The target, subunit R of a type I restriction endonuclease from Cyanophyceae, poses a problem of mixed chemistry. Its site combines nonpolar strand and loop residues with an acidic helical edge and scattered basic groups, so a binder must cover hydrocarbon surface while accommodating the charges around it.

Target sequence: MTIEKIDYEELLATYSLTTEAIALLRQHRPYLELMPSMRRPEDSLITVPLPIVRVRKLQANSNSSGFGNIYSSEPMQLPCEVAFLMCDPEWKVKTGREIFVFIHRPGEDLSEILGRWRQTQVILGKEYEWILPLRHQHLLTEGADKIYPLFVLSQDSPDRIRRGLKGAHLPCITQHVLSKEDVVDDLFPQPRSDSFSEVWSEPTAPIEPPEP

Starting binder sequence: MEEVEKFIKGLPPEYQELAKLIYEYLKADEKGKEEVYKKIKEVVKKHGISKRMVEVLIFLIETLIYAYEQ

In silico complex, binder last:
């Protein structure tokens, strides 16, 4: 396992957490200012790891003579690591601004990470709908009015990638990845009763019933 | 599972086994969950997968189940 792979996985896991996503945005003021509320920052942002959308197919149903567009029923995974959906905490709706985080992958060169952003723009340049877990089903699923890239590098990322992103005027932040010991207590999160994780988890009792 | 498996194949190899086990866990009955959970712990330890990364994969698999099998 390479150091780059460890750094990549740690960054992906870290910025999938809302509190850490907010901390990342504090390092880039123009994007921090997209948040609807700084009084309730954890209610103003939804983190979506390994994001999946449905896009409008341009396959017009020419035999039907209709001008309607048909959304594909087939989910598409975006070539980014995490999406941040800005949400108004008072109205509990998305604000139409979405940030797409591209974390430098092991062995990835500049053209490849730029290509993932370009591919994301092509995919999302069509009308798209978010596919979100059950706990987010009350949000509007429509795509954003504006999308924003954010590139995240580690201290082990080649410096030429950082320089290339800066030269292309794309926002990029280098993060220092620390080795952290995981506390191996419970491998599964303890969800709230109305969350996706709760559908997954066992009852809150920590002690398994005795088995004969 | 064929549609969910397509997305799983796009993951790094060490996560593919875990993602399949998470899918099995989510679909299993109470007794099956105990057996699958033991396998999950073994795979997590074998590959050194963090708790946070397990949460990422749970998010992905539940999203896919909702998308294809609701």
């Amino acid at each position: 396992m390479t150091i780059e792979k460890i750094d990549y996985e740690e960054l992906l896991a870290t910025y999938s957490l809302t509190t850490e996503a907010i901390a990342l945005l504090r390092q880039h003021r123009p994007y921090l200012e997209l948040m609807p509320s700084m009084r309730r920052p954890e209610d103003s942002l939804i983190t979506v790891p390994l994001p999946i959308v449905r896009v409008r197919k341009l396959q017009a149903n020419s035999n039907s003579s209709g001008f309607g567009n048909i959304y594909s029923s087939e989910p598409m995974q975006l070539p980014c690591e995490v999406a941040f959906l800005m949400c108004d905490p008072e109205w509990k709706v998305k604000t139409g601004r979405e940030i797409f985080v591209f974390i430098h992958r092991p062995g990835e060169d500049l053209s490849e990470i730029l290509g993932r952003w370009r591919q994301t723009q092509v995919i999302l340049g069509k009308e798209y709908e978010w596919i979100l877990p059950l706990r987010h089903q009350h949000l509007l699923t429509e795509g954003a009015d504006k999308i924003y890239p954010l590139f995240v590098l580690s201290q082990d990322s080649p410096d030429r990638i950082r320089r290339g992103l800066k030269g292309a005027h794309l926002p990029c932040i280098t993060q220092h990845v620390l080795s952290k010991e995981d506390v191996v207590d419970d491998l599964f999160p303890q969800p709230r009763s109305d969350s996706f994780s709760e559908v997954w988890s066992e009852p809150t009792a920590p002690i398994e019933p005795p088995e004969p | 599972m064929e549609e969910v498996e397509k997305f799983i194949k796009g993951l790094p190899p060490e996560y593919q086994e875990l993602a399949k086990l998470i899918y099995e866990y989510l679909k299993a009955d109470e007794k099956g969950k105990e057996e699958v959970y033991k396998k999950i712990k073994e795979v997590v330890k074998k590959h050194g997968i963090s708790k946070r990364m397990v949460e990422v994969l749970i998010f992905l698999i539940e999203t896919l189940i909702y998308a294809y099998e609701q």

The binder is a 70-residue helical miniprotein that docks mainly through helix 4. Each design edits the template, the best binder so far, and is compared with it. All structures and binding outcomes here come from computation, not measurement.

## Design 1: R52F+Y68E

In helix 4, Arg52 forms a salt bridge with target Glu10, hydrogen-bonds to Thr14 and lies against Ala13 and Leu17, while Tyr68 rests on target Pro75. The predicted effect of R52F+Y68E on binding is a large reduction. No reliable pose emerges. Losing either arginine's polar bonds or tyrosine's ring could be responsible.

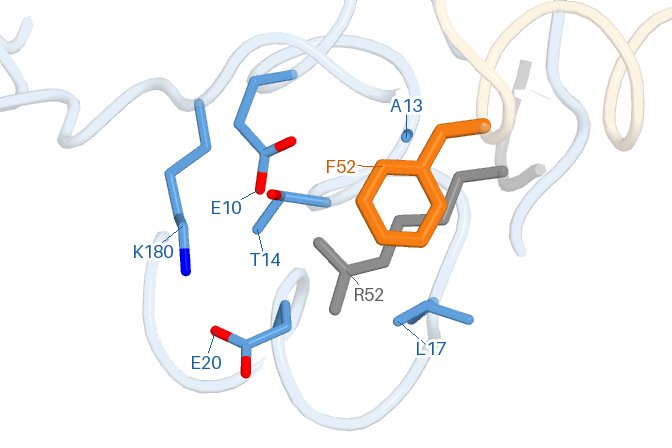
R52F near target Glu10, Thr14 and Leu17, with the old side chain gray, the new one orange and target residues blue. The close-ups each come from a single predicted structure, whose polar contacts are dashed; the text counts only contacts that most of the models share.

## Design 2: S50D+R52W

The binder's loop residue Ser50 has no stable target contact, and Arg52 retains its original partners. With S50D+R52W, predicted binding weakens greatly. The placement is again uncertain. Tryptophan cannot form a salt bridge, and aspartate adds negative charge near an acidic helix, so either edit may contribute.

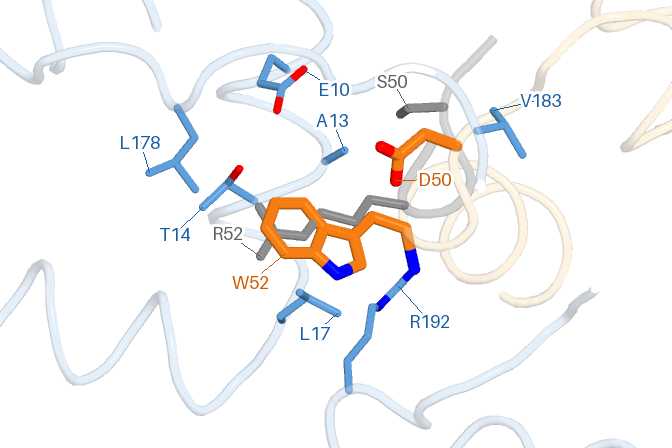
S50D+R52W near target Glu10, Ala13, Thr14 and Leu17.

## Design 3: F7H

Phe7, in helix 1, packs against target Ile52, Pro75 and Gln77. There is reason to expect that F7H makes binding stronger, and this design becomes the template. His7 only grazes target Pro75 and Gln77, the binder shifts, and its Pro12 meets target Lys5. A large nonpolar ring seems unnecessary here, although the contacts do not clearly explain the gain.

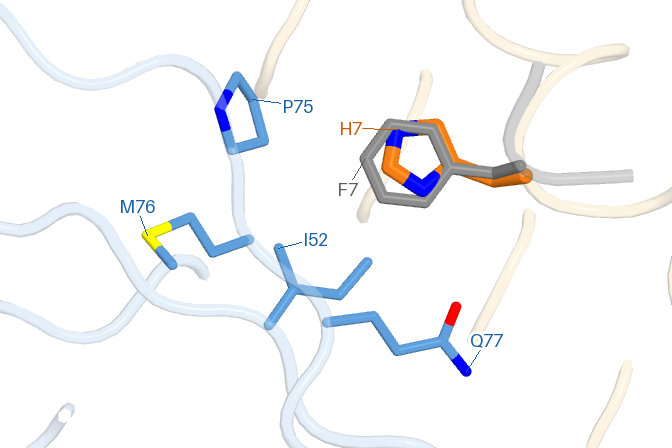
F7H beside target Ile52, Pro75 and Gln77.

## Design 4: K41R+F59M

Lys41, in helix 3, has no lasting target contact, whereas Phe59, in helix 4, sits among target Val48, Pro49, Pro133 and His136. The K41R+F59M mutant has greatly diminished predicted binding. In a shifted pose, Arg41 pairs with target Asp185, but Met59 keeps only the two prolines. A flexible chain probably fills this site less well than a flat ring.

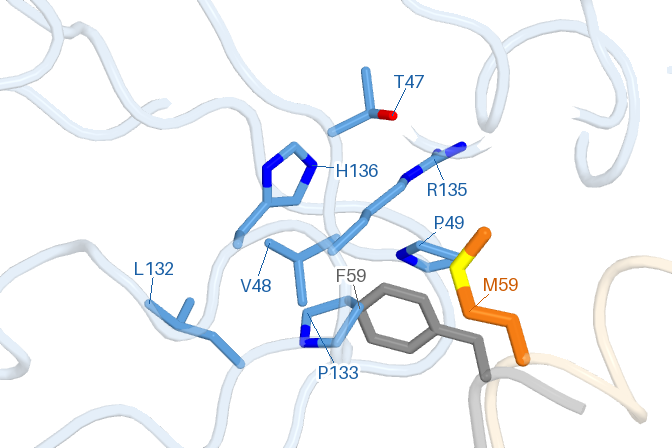
F59M among target Val48, Pro49, Pro133 and His136.

## Design 5: F59L+A67L

Phe59 occupies the same site, while Ala67, further along helix 4, touches target Pro75 and Ile131 and hydrogen-bonds through the backbone to Arg54. The computed effect of F59L+A67L is a reduction in binding. The binder moves, Leu59 finds no stable partner, and Leu67 keeps only target Ile131. Hydrophobicity alone appears insufficient, though the two edits cannot be separated.

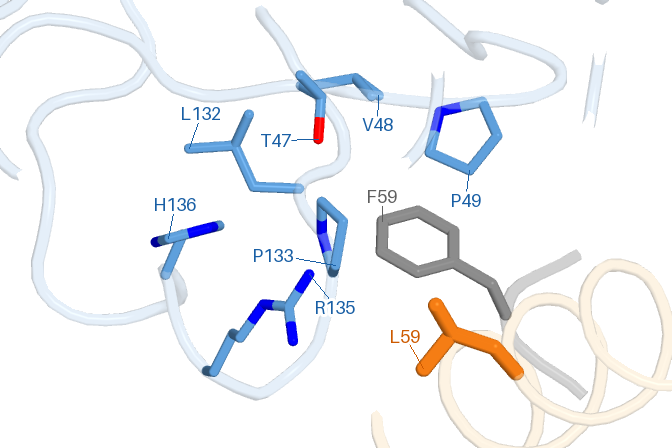
F59L among target Val48, Pro49, Pro133 and His136.

## Design 6: E62A+A67P

Glu62, in helix 4, touches target Pro133 and forms a salt bridge with Arg135; Ala67 lies against target Pro75 and Ile131. With E62A+A67P, modelled binding weakens. In the altered pose, Ala62 meets target Phe196 and Pro67 has no persistent contact. The lost charge pair may matter, as may proline's tendency to distort helices.

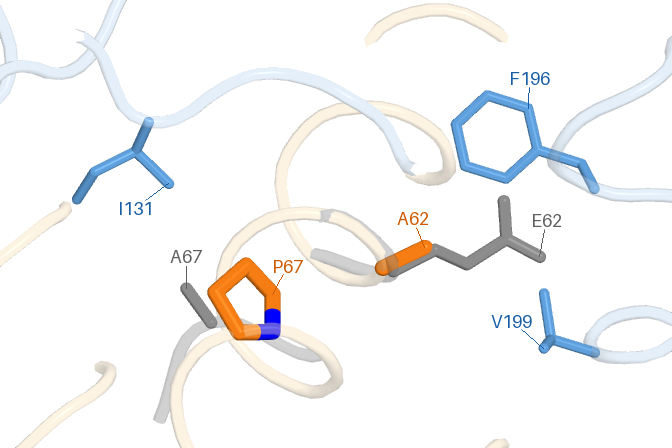
E62A+A67P with target Ile131, Phe196 and Val199, the old binder superposed on the new pose.

## Design 7: S50E

The binder's Ser50 only brushes target Ala13. There is reason to expect that S50E makes binding weaker. The pose changes, and Glu50 touches target Lys180 but also approaches Glu10. Repulsion between the carboxylates is a plausible cause, and might also apply to the earlier Asp50.

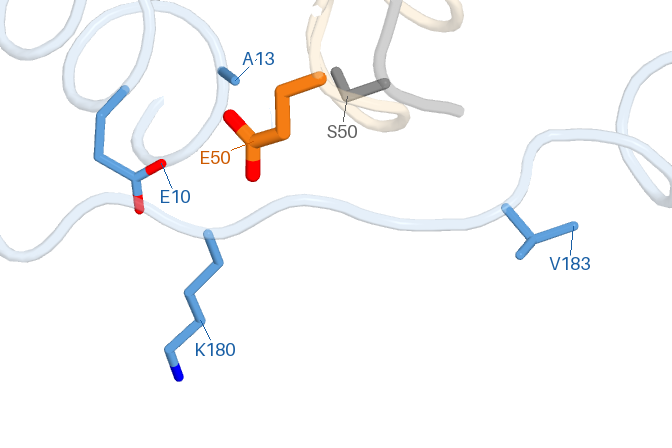
S50E near target Glu10, Ala13 and Lys180.

## Design 8: V56F+Y66M

In helix 4, Val56 contacts target Pro49 and Leu50, and Tyr66 both packs against and hydrogen-bonds to target Gln137. In the V56F+Y66M mutant, predicted binding is roughly preserved, and the template stays unchanged. Phe56 additionally reaches target Leu12 and Ala13, while Met66 skims the loop around target Ile131. The binder shifts and its Leu64 leaves target Ile52, so gains and losses may cancel.

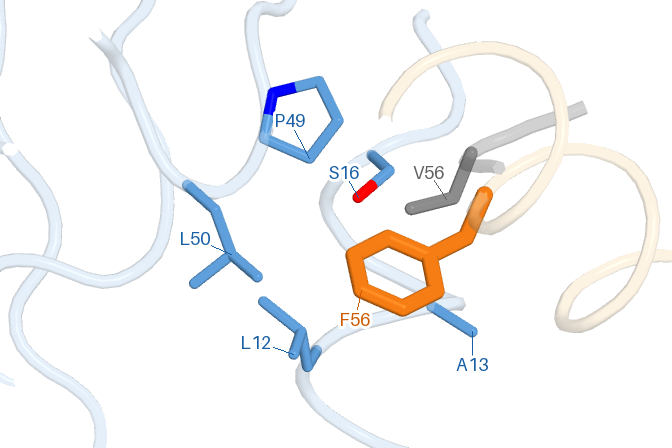
V56F among target Leu12, Ala13, Pro49 and Leu50.

## Design 9: Y25L+F59N

Tyr25, in helix 2, has no regular target partner; Phe59 lies between target Pro49 and Pro133. The predicted effect of Y25L+F59N is a large reduction in binding. The pose shifts, and neither new residue holds a contact. Position 59 is the likelier cause, since a short polar amide replaces little of the ring's surface.

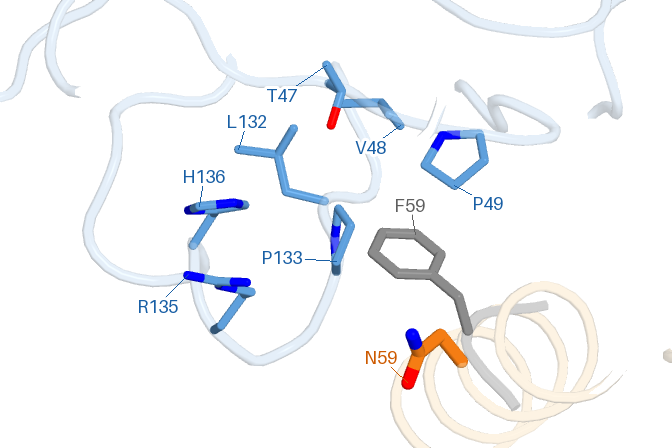
F59N with target Val48, Pro49, Pro133 and His136.

## Design 10: I61M+Y66K

Ile61, in helix 4, makes no sustained target contact, and Tyr66 engages target Gln137. With I61M+Y66K, predicted binding improves, and both edits join F7H in the template. Met61 remains unengaged, while Lys66 packs against target Ile131, presumably through its methylene groups. The Gln137 hydrogen bond thus seems dispensable, but neither edit can be credited alone.

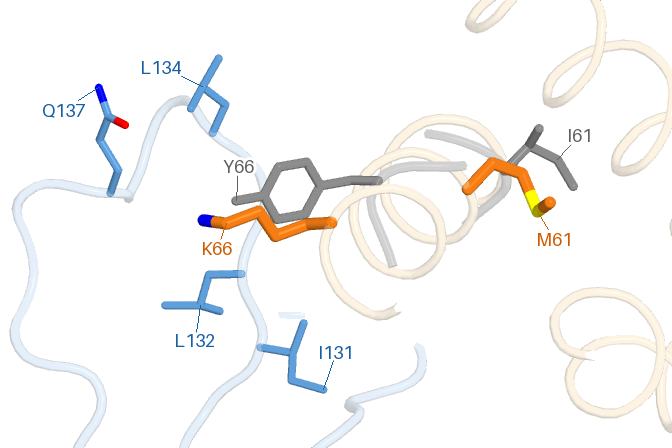
I61M+Y66K with target Ile131, Leu134 and Gln137.

## Design 11: Y15H+L60Y

Tyr15, in helix 2, touches and hydrogen-bonds to target Glu9, while Leu60, in helix 4, contacts only target Leu50. There is reason to expect that Y15H+L60Y makes binding stronger, and both edits are carried forward. His15 stays against target Glu9 without the hydrogen bond. Tyr60 spans target Leu50, Ile52 and Gln77 and hydrogen-bonds to the glutamine. A ring with a polar tip plausibly suits this mixed patch, although His15 may also contribute.

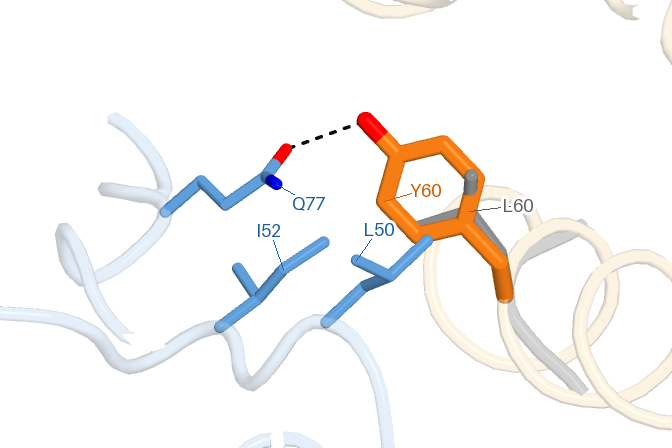
L60Y beside target Leu50, Ile52 and Gln77.

## Design 12: H15Y+F59N

His15 rests on target Glu9, and Phe59 now contacts target Val48, Pro49, Pro133, Arg135 and His136. The H15Y+F59N mutant shows sharply diminished predicted binding. The restored Tyr15 still touches target Glu9, but Asn59 has no stable contact, and the binder's Arg52 loses its polar bonds. Removal of the ring at 59 is again the likelier explanation.

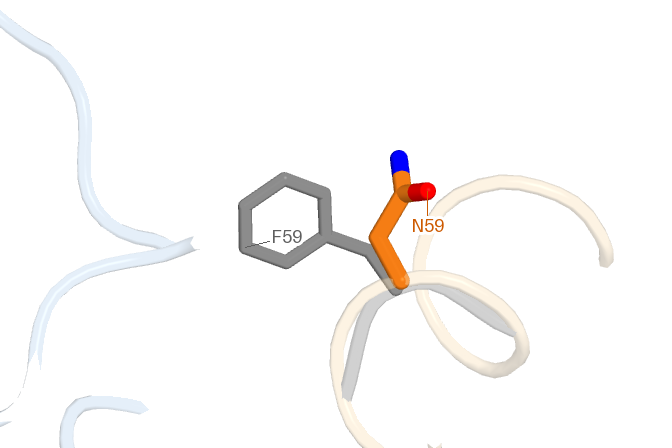
F59N, with the old binder superposed on the new pose and no target residue near enough to draw.

## Design 13: R52W+Y60K

In this template, Arg52 pairs with target Glu20, hydrogen-bonds to Thr14 and touches Ala13 and Leu17; Tyr60 spans target Leu50, Ile52 and Gln77. The modelled effect of R52W+Y60K is a reduction in binding. Trp52 keeps only target Leu17. Lys60 retains target Leu50 and the Gln77 hydrogen bond but loses Ile52. Lost polar bonds at 52 and reduced packing at 60 may both count.

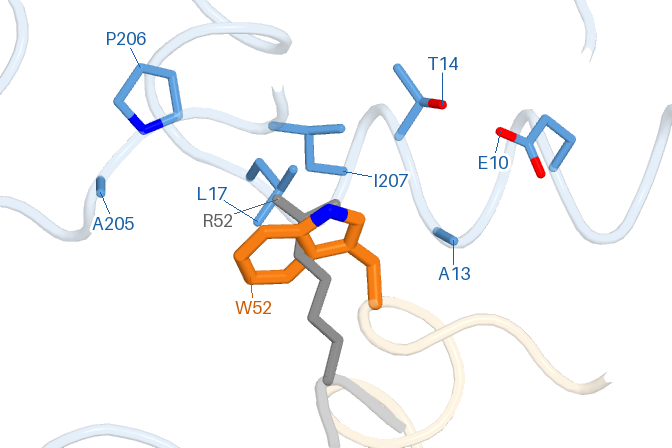
R52W near target Ala13, Thr14 and Leu17.

## Design 14: R52L+A67W

Arg52 bonds to target Thr14 and Glu20, while Ala67 sits against target Pro75 and Ile131. With R52L+A67W, predicted binding weakens markedly. No dependable pose is found, so any explanation is tentative: leucine cannot make arginine's polar bonds, and tryptophan may be too bulky for alanine's place.

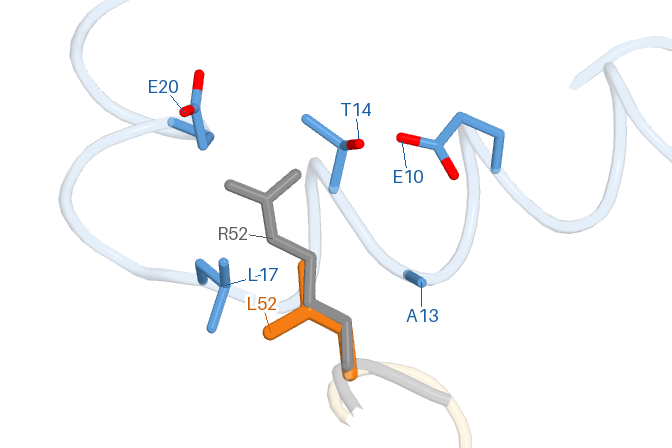
R52L near target Thr14, Leu17 and Glu20, the variant superposed on the earlier design's pose.

## Design 15: E14Q+A67I

Glu14, in helix 2, forms a salt bridge with target Lys5 but lies near the like-charged Glu9. Ala67 has its backbone hydrogen bond to target Arg54. There is reason to expect that E14Q+A67I makes binding much weaker. Gln14 exchanges the salt bridge for a hydrogen bond to target Glu9. Ile67 adds target Ile52 to its neighbours but loses the Arg54 bond, and the binder's Lys66 leaves target Ile131. The missing charge pair or crowding at 67 could outweigh the added packing.

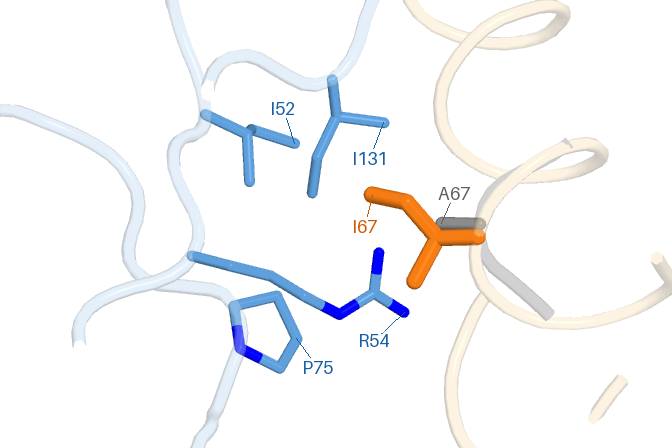
A67I among target Ile52, Arg54, Pro75 and Ile131, the old binder superposed on the new pose.

## Design 16: F59N

Phe59 packs among target Val48, Pro49, Pro133, Arg135 and His136. With F59N alone, predicted binding is greatly diminished. Asn59 merely grazes target Arg135, and the binder's Arg52 and Met53 also lose contacts. This edit could by itself account for the losses in designs 9 and 12, and the ring probably helps seat the whole helix.

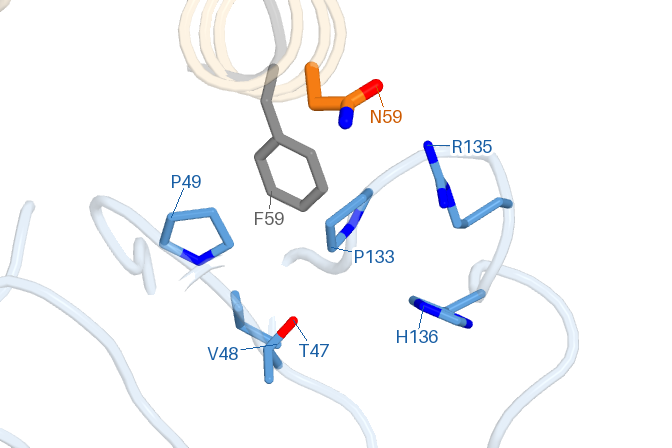
F59N with target Val48, Pro49, Pro133, Arg135 and His136.

## What the target favors

The best binder is design 11, which carries F7H+Y15H+L60Y+I61M+Y66K. It is predicted to bind far better than the starting design, with a confidently modelled interface.

Final binder sequence: MEEVEKHIKGLPPEHQELAKLIYEYLKADEKGKEEVYKKIKEVVKKHGISKRMVEVLIFYMETLIKAYEQ

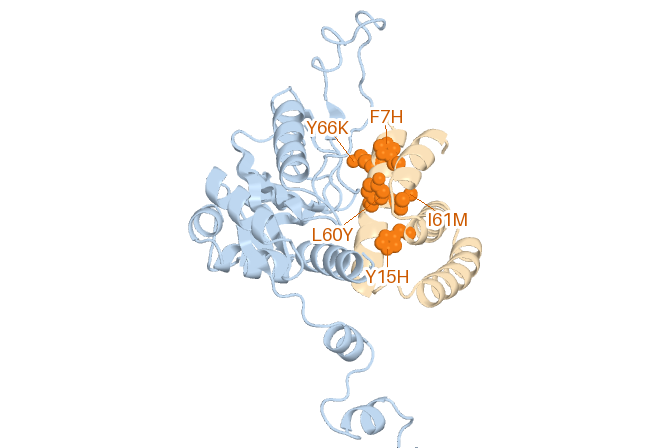
The final complex, with the target pale blue, the binder pale orange and side chains that differ from the start as orange spheres.

The predictions favor an interface carried by helix 4. The clearest preference is for phenylalanine at binder position 59, between target Pro49 and Pro133; every design with methionine, leucine or asparagine there fares worse. They also favor arginine at 52 facing the target's acidic helix, tyrosine at 60 reaching target Ile52 and Gln77, and a small alanine at 67 near target Arg54, although these positions are only tested in paired edits.

Around this core, Val56, Thr63 and Leu64 cover the target's nonpolar surface, and Glu14 pairs with target Lys5. Histidine is preferred to phenylalanine at 7, while His15, Met61 and Lys66 each belong to a favorable pair. The predictions argue against an acidic residue at 50, nonpolar replacements at 52, and bulk or proline at 67.